# Design review: a nanobody against an Actinomadura ATP-binding protein

The target is an ATP-binding protein from Actinomadura.

Target sequence: MTDTIVLKPVPESIKTARDAVSLVASVWGINDYIPRVVVSELVTNAVRHSAPDDHIVVRAYQMNGKRFIEVWDQADGMPRTQTPAETDECGRGLILLSFLVERWGVRPLNERGKVVYAELRP

Starting nanobody (VHH), numbered sequentially rather than by an antibody scheme: QVQLQESGGGLVQAGGSLRLSCAASGTINSNYLMGWYRQAPGKERELVAGILNSGFTVYADSVKSRFTISRDNAKNTVYLQMNSLKPEDTAVYYCAARRLEPNSPFYWGQGTQVTVSS

Folding the sequences together gives this model.
Amino acid sequence: MTDTIVLKPVPESIKTARDAVSLVASVWGINDYIPRVVVSELVTNAVRHSAPDDHIVVRAYQMNGKRFIEVWDQADGMPRTQTPAETDECGRGLILLSFLVERWGVRPLNERGKVVYAELRP
Amino acid sequence: QVQLQESGGGLVQAGGSLRLSCAASGTINSNYLMGWYRQAPGKERELVAGILNSGFTVYADSVKSRFTISRDNAKNTVYLQMNSLKPEDTAVYYCAARRLEPNSPFYWGQGTQVTVSS
């Protein structure tokens, strides 16, 4: 099952993304906690690096028995997994992702932008 | 590669404490995270606590203030101090490690049983 939503790069879009993946998790028959955390971190990163006129695309899908959450943006900045400063709440999210998902990665898009993806744990 | 050995599990009364240890061997360096995960019967494996070489830590909400993760980098050993244990903490506890790079696999220990009786 695939669900796709297009969002503006504003903080309010994070809630919309979380609610969308909760619905997808329900369809998949899995707990929505990890999917909600994952999409929150990915969309937060996309919002931070997007211009106001950009769009963000969130996709959640299954392929070959594996579940994925992807966030597409139009920014070229790479996500960071470096240890954040103690008070830097934004940097901690990508490290949290490394504890929670089977794997994550980034692939560039042809013209500009990138996809940050996460494969959920079984 | 990386091998992980857990110890310290067992049976304990509710309200009691246990300390889990995880010794890592192989090529562990500052570019690795380490953590404790748990899996109760019929449930999914979940993160309990994680730690980076820098000392930065994360905790599941259900264990905040009761559990403390720490690391001895000289011994490549990670500890989980579990206080105020509850029956719902009963699970197999797994030590895990992975590189902080994209597409890095987890390395898992074999697990240690923690049973909290009421």

Nothing here is measured: all structures and binding effects are computational predictions.

Step 1. The binder takes S54A in CDR2 and N103R in CDR3. S54 has no stable contact, while N103 hydrogen-bonds to target Y117 and pairs backbone to backbone with target W104. The predicted result is a tie, so the starting design remains the incumbent, the best so far. A54 grazes target T83. The arginine gives up the Y117 bond but keeps the backbone pairing, which plausibly depends little on the side chain.

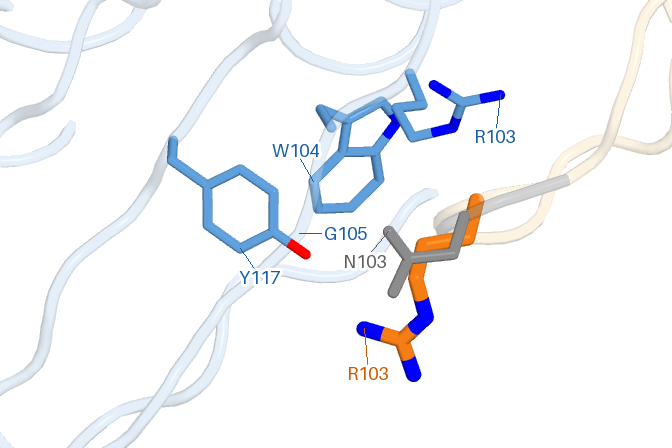
Binder mutation N103R near target R103, W104 and Y117, with the old side chain gray, the new one orange and target residues blue. Only one of the repeated predictions is pictured each time, with dashes for its possible hydrogen bonds; a bond that most other predictions lack is treated as absent in the text.

Step 2. L52I alters a CDR2 leucine that rests against target I95 and F99, both helical residues. The variant outperforms the start in silico and becomes the incumbent. I52 keeps both contacts, and binder R98 now packs against target S98. Isoleucine is just as large but branches closer to the backbone, so the benefit may come from a better fit to this nonpolar surface.

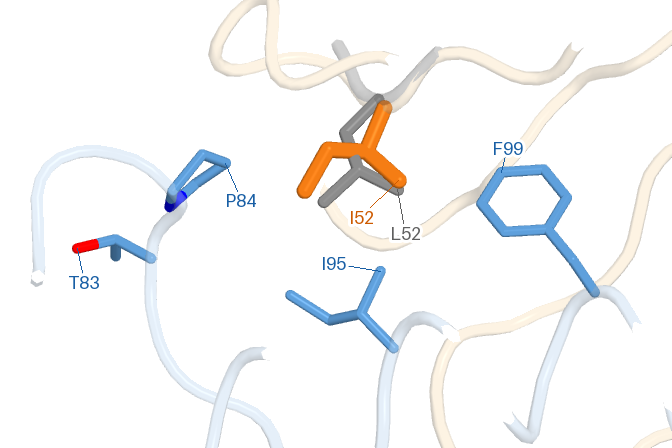
Binder mutation L52I with target T83, P84, I95 and F99.

Step 3. L33M in CDR1 accompanies S104H in CDR3. Binder L33 lies against target S98 and F99, and S104 only brushes target E102. The pair gives a predicted loss. Both new residues keep those contacts, but binder R98 no longer packs against target S98, and binder N103 loses its bond to target Y117. The cost may therefore be indirect, and it cannot be assigned to either mutation.

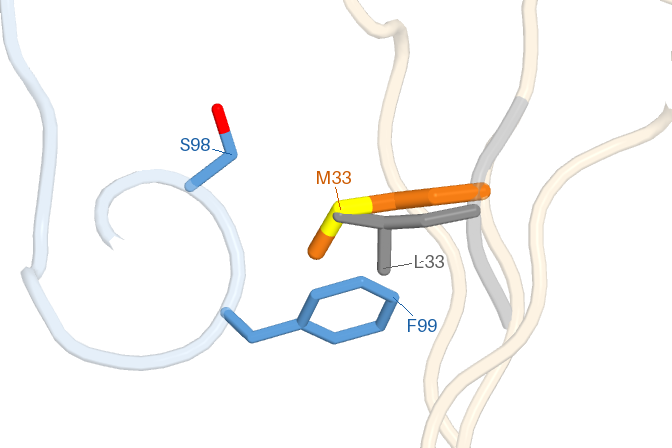
Binder mutation L33M beside target S98 and F99.

Step 4. L33E puts an acid in place of the same leucine, next to target S98 and F99. It underperforms the incumbent in silico. E33 still meets both residues and hydrogen-bonds to S98, while binder R98 loses its packing there. Binder R45 also moves away from the like charge of target R121. Holding a carboxylate against a phenyl ring probably costs more than the new bond repays.

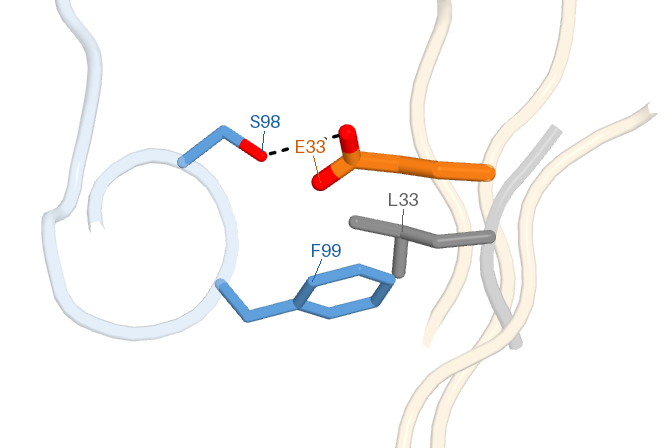
Binder mutation L33E beside target S98 and F99.

Step 5. G50M in CDR2 is paired with P102V in CDR3. Binder G50 lightly touches target F99, and P102 sits against W104 on a target strand. The predicted loss is large. The variant cannot be placed reliably on the target, so there are no new contacts to read. Methionine may crowd F99, or removing the proline may loosen CDR3.

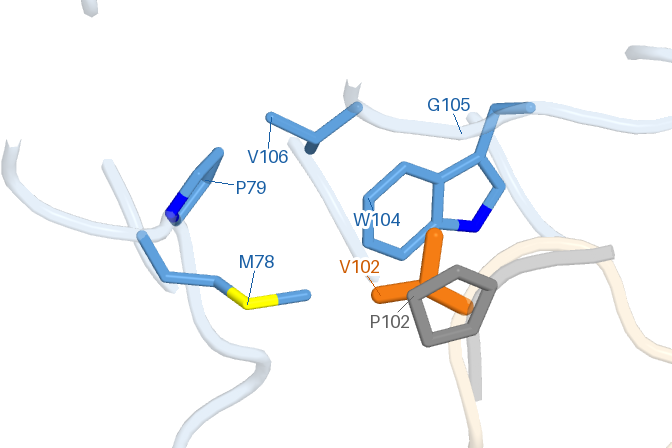
Binder mutation P102V, overlaid on the earlier design's pose, near target M78, P79 and W104.

Step 6. G35T changes a CDR1 glycine that just reaches target F99, and S54V changes a CDR2 serine that grazes target P84. This variant underperforms by a wide margin in silico, with no dependable binding geometry. Both mutations add branched side chains. The threonine could take up room that F99 needs, though its effect is not separated from the valine's.

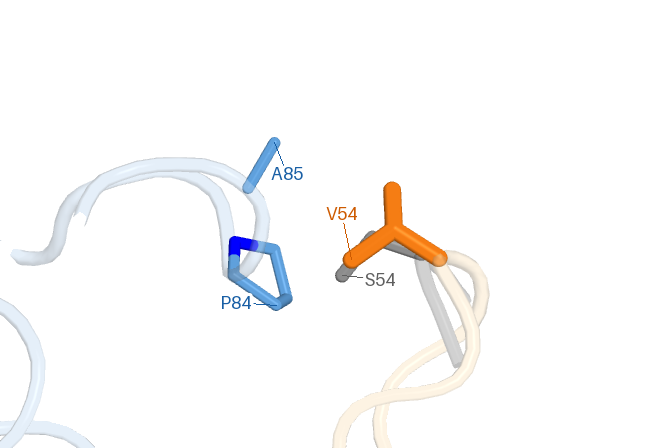
Binder mutation S54V, overlaid on the earlier design's pose, near target P84 and A85.

Step 7. S54A comes with R98S in CDR3. Binder S54 skims target P84, while R98 packs against target S98 and hydrogen-bonds to the backbone of target S98, V101 and E102. The outcome is a predicted loss. Neither new residue holds a steady contact. Serine is too short to replace an arginine that donates bonds to several backbone carbonyls, making R98S the likelier cause, especially as S54A is part of the tie in step 1.

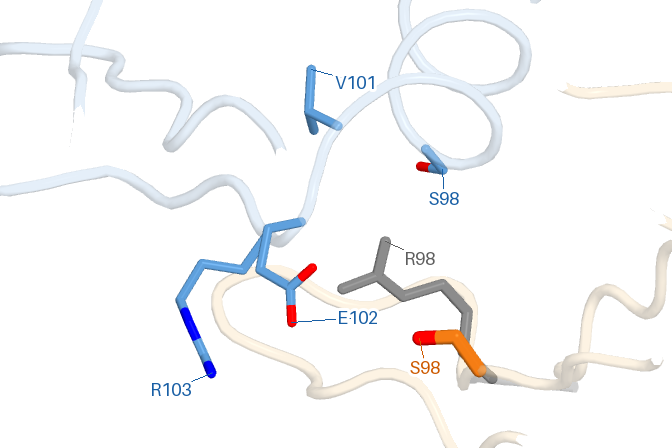
Binder mutation R98S with target S98, V101, E102 and R103.

Step 8. G50W replaces the glycine bordering target F99, and L100Q replaces a CDR3 leucine whose backbone hydrogen-bonds to target T81. A large predicted loss follows, and the complex has no trustworthy arrangement. As in step 5, bulk at binder position 50 is a reasonable suspect, but again a second mutation clouds the reading.

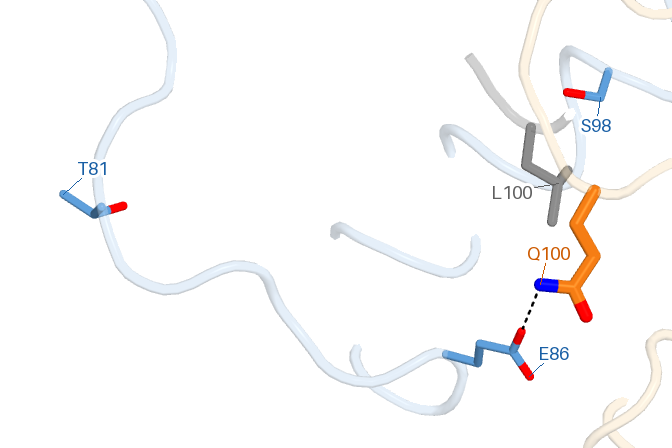
Binder mutation L100Q with target T81, E86 and S98.

Step 9. F56Y in CDR2 is combined with L100F in CDR3. Binder F56 leans on target R92 and I95, and binder L100 makes its backbone bond to target T81. The combination brings a predicted gain, and both mutations join L52I in the incumbent. Y56 keeps the same partners, while F100 spreads across target T81, P84, L94, I95 and S98. Binder I52 no longer packs against target F99. The broad ring of F100 seems to fill the space between the target's helix and the neighboring loop, although the tyrosine may also contribute.

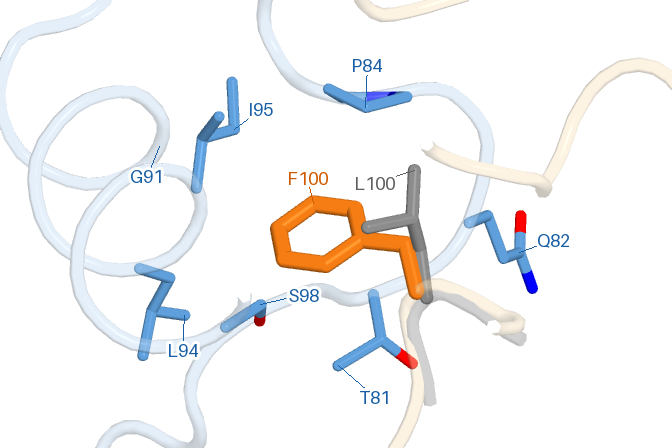
Binder mutation L100F among target T81, P84, L94, I95 and S98.

Step 10. The mutations are G50I and P102G. Binder G50 is in marginal contact with target F99, and P102 now rests on target T81 and W104. In silico, the variant falls far below the incumbent and finds no reliable placement. Isoleucine could obstruct F99, while glycine at 102 removes both a packing surface and a restraint on the loop.

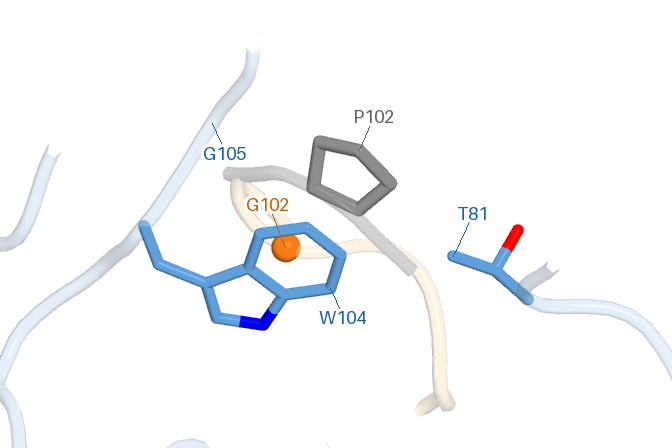
Binder mutation P102G, overlaid on the earlier design's pose, near target T81, W104 and G105.

Step 11. I52A and T57A shorten two CDR2 side chains. Binder I52 contacts target I95, and T57 has no consistent partner. The variant outperforms the incumbent in silico and replaces it, with Y56 and F100 retained. A52 now meets target loop residue E86, to which the backbone of binder S54 also hydrogen-bonds, and A57 stays out of contact. Binder Y37 gains packing against target F99 and binder V58 against target L96, while F100 lets go of target S98. Smaller side chains may let this face settle closer, but neither alanine is tested alone.

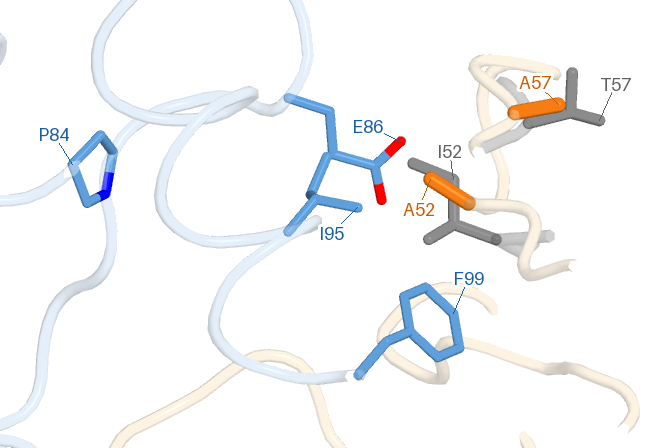
Binder mutations I52A and T57A with target P84, E86, I95 and F99.

Step 12. G50K and N53L both fall in CDR2, where G50 grazes target F99 and N53 grazes target E86. The result is a large predicted loss, leaving the binder's position uncertain. Lysine would bring both length and charge up to the F99 ring, which fits the earlier suspicion about position 50 without excluding a role for N53L.

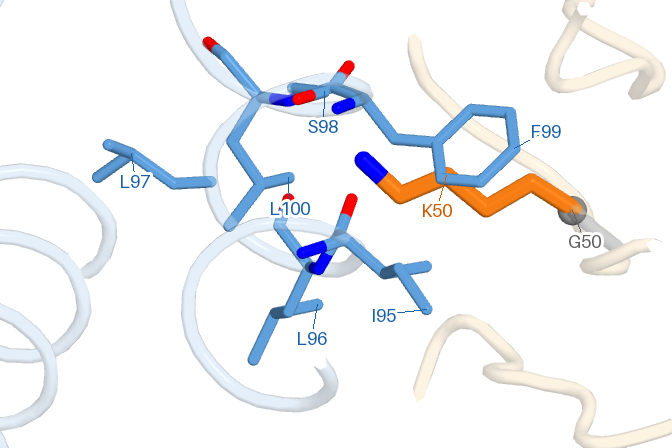
Binder mutation G50K, overlaid on the earlier design's pose, beside target residues I95 through L100.

Step 13. F100S exchanges the CDR3 ring that now lies against target T83, E86, L94 and I95 for a small polar group. This single mutation underperforms in silico. S100 makes only glancing contact with target S98 and W104, and the backbone bond from binder S54 to target E86 disappears. The ring apparently supplies useful nonpolar packing and may also steady the target loop next to CDR2.

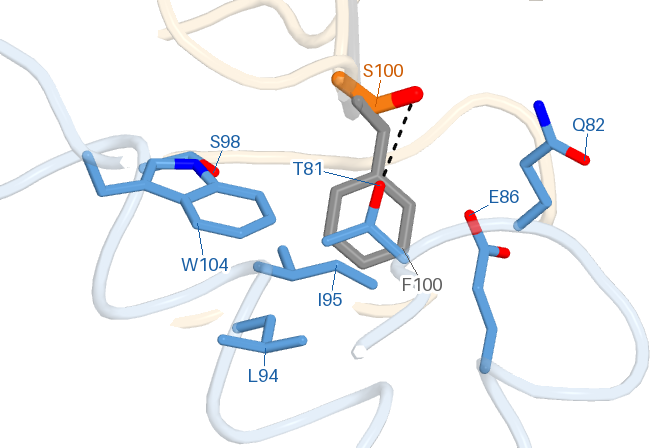
Binder mutation F100S with target E86, L94, I95, S98 and W104.

Step 14. L33N is tried with N53V. In this incumbent, binder L33 packs against target I95 and F99, and N53 just reaches target E86. Together they produce a predicted loss. N33 keeps F99 but not I95, and V53 remains peripheral. Binder F100 picks up target W104, while binder R98 loses its packing against target S98. A polar amide is probably a poor substitute for leucine on this hydrophobic patch, though the valine could share the cost.

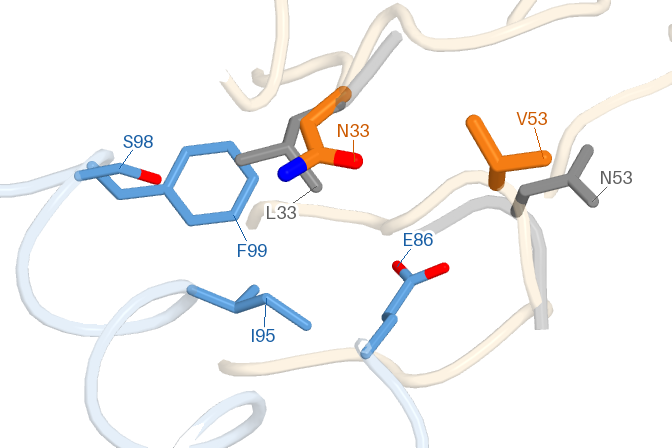
Binder mutations L33N and N53V with target E86, I95, S98 and F99.

Step 15. E101Y changes a CDR3 glutamate in faint contact with target W104. The prediction is essentially unchanged, and the incumbent stays. Y101 brushes target T81, T83 and W104, and binder F100 gains packing against W104. Neither glutamate nor tyrosine engages firmly, which suggests that this position lies at the rim of the interface.

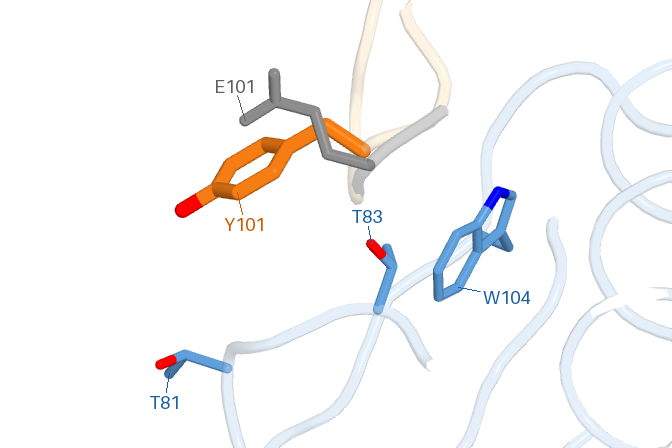
Binder mutation E101Y near target T81, T83 and W104.

Step 16. L33H and R98Y introduce two rings. Binder L33 covers target I95 and F99, and R98 bonds to the backbone of target S98, V101 and E102. The variant underperforms heavily in silico, and no credible docking emerges. Tyrosine cannot reproduce arginine's spread of hydrogen bonds, and histidine is more polar than leucine, so two neighboring anchors may be disturbed at once.

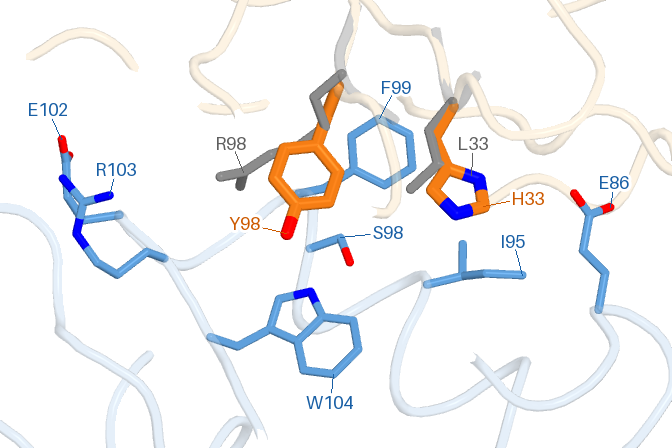
Binder mutations R98Y and L33H, overlaid on the earlier design's pose, near target I95, S98, F99 and E102.

Step 17. G50K is made alone, at the glycine that skirts target F99. It gives a large predicted loss, again without a well-defined complex. Lysine here is thus enough to produce an outcome like that of step 12. Since the variants carrying methionine, tryptophan and isoleucine fare similarly, lack of room is a likelier common explanation than charge.

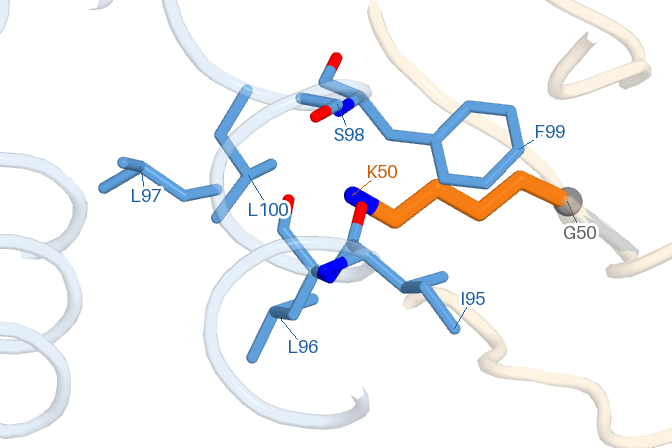
Binder mutation G50K, overlaid on the earlier design's pose, with target I95, L96, F99 and L100.

Step 18. L33F in CDR1 is coupled with I51S in CDR2. Binder L33 sits on target I95 and F99, and I51 scarcely reaches F99. The pair underperforms the incumbent in silico. F33 contacts target I95, S98 and F99, and binder Y56 gains target E86. Binder F100 trades target I95 for S98 and W104, while binder S54 loses its backbone bond to E86 and R98 its packing against S98. The larger ring may displace its neighbors, or the serine may weaken the support beneath CDR2.

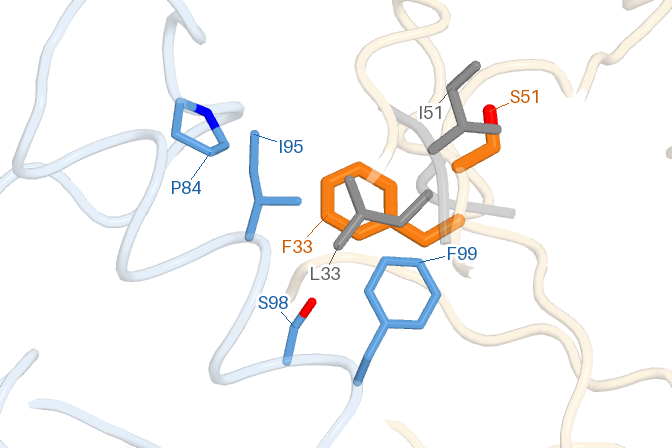
Binder mutations L33F and I51S with target P84, I95, S98 and F99.

Step 19. L33S and Y56H alter two binder residues that share target I95, with L33 also touching target F99 and Y56 target R92. The step ends in a predicted loss. S33 hydrogen-bonds to the I95 backbone and keeps F99, while H56 keeps only R92. The binder shifts, bringing its Y37, A52 and D61 against target R121, L96 and Y33, respectively. Binder S54 loses its bonds to target E86, and V58 leaves F99. The new contacts apparently do not make up for the lost packing around I95.

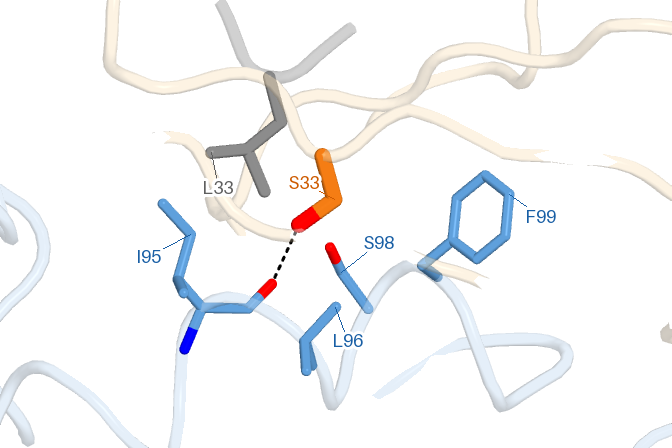
Binder mutation L33S with target I95, L96, S98 and F99.

The best design is the incumbent from step 11, which differs from the start by L52A, F56Y, T57A and L100F. It shows a large predicted gain over the starting nanobody, and its interface is modelled with moderate confidence.

Final sequence: QVQLQESGGGLVQAGGSLRLSCAASGTINSNYLMGWYRQAPGKERELVAGIANSGYAVYADSVKSRFTISRDNAKNTVYLQMNSLKPEDTAVYYCAARRFEPNSPFYWGQGTQVTVSS

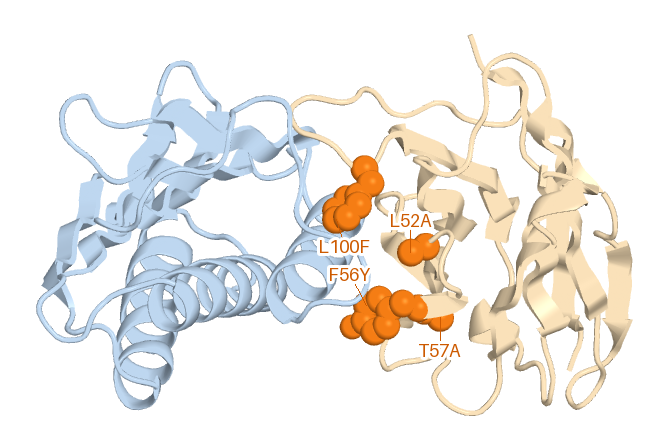
The whole final complex, with the target pale blue, the binder pale orange and the side chains that differ from the start as orange spheres.

The predictions favor a binder that wraps the target's helical patch of I95, L96, F99 and L100 in nonpolar and aromatic side chains. Binder L33, Y37, L47, Y56 and V58 do this, with framework Y37 also hydrogen-bonding to the F99 backbone. Leucine is the preferred residue at 33: every variant that replaces it underperforms, although only glutamate is tested alone. At binder position 100, the predictions favor a large hydrophobic ring that bridges target L94 and I95 to loop residues T83 and E86.

Polar contacts border this patch. Binder position 98 appears to need arginine's reach and multiple donors to engage the target backbone at S98, V101 and E102. Binder P102 packs against target W104, while N103 pairs with its backbone and bonds to target Y117. Alanines at binder positions 52 and 57 are favored as a pair, and with them S54 bonds to target E86. Binder positions 101 and 103 each tolerate the one replacement tried.

Above all, the predictions argue against bulk at binder G50 and, on weaker evidence, at G35, where glycine seems to leave room for target F99. They also disfavor exchanging hydrophobic packing at binder positions 33 and 100 for polar side chains, even where the exchange adds a hydrogen bond.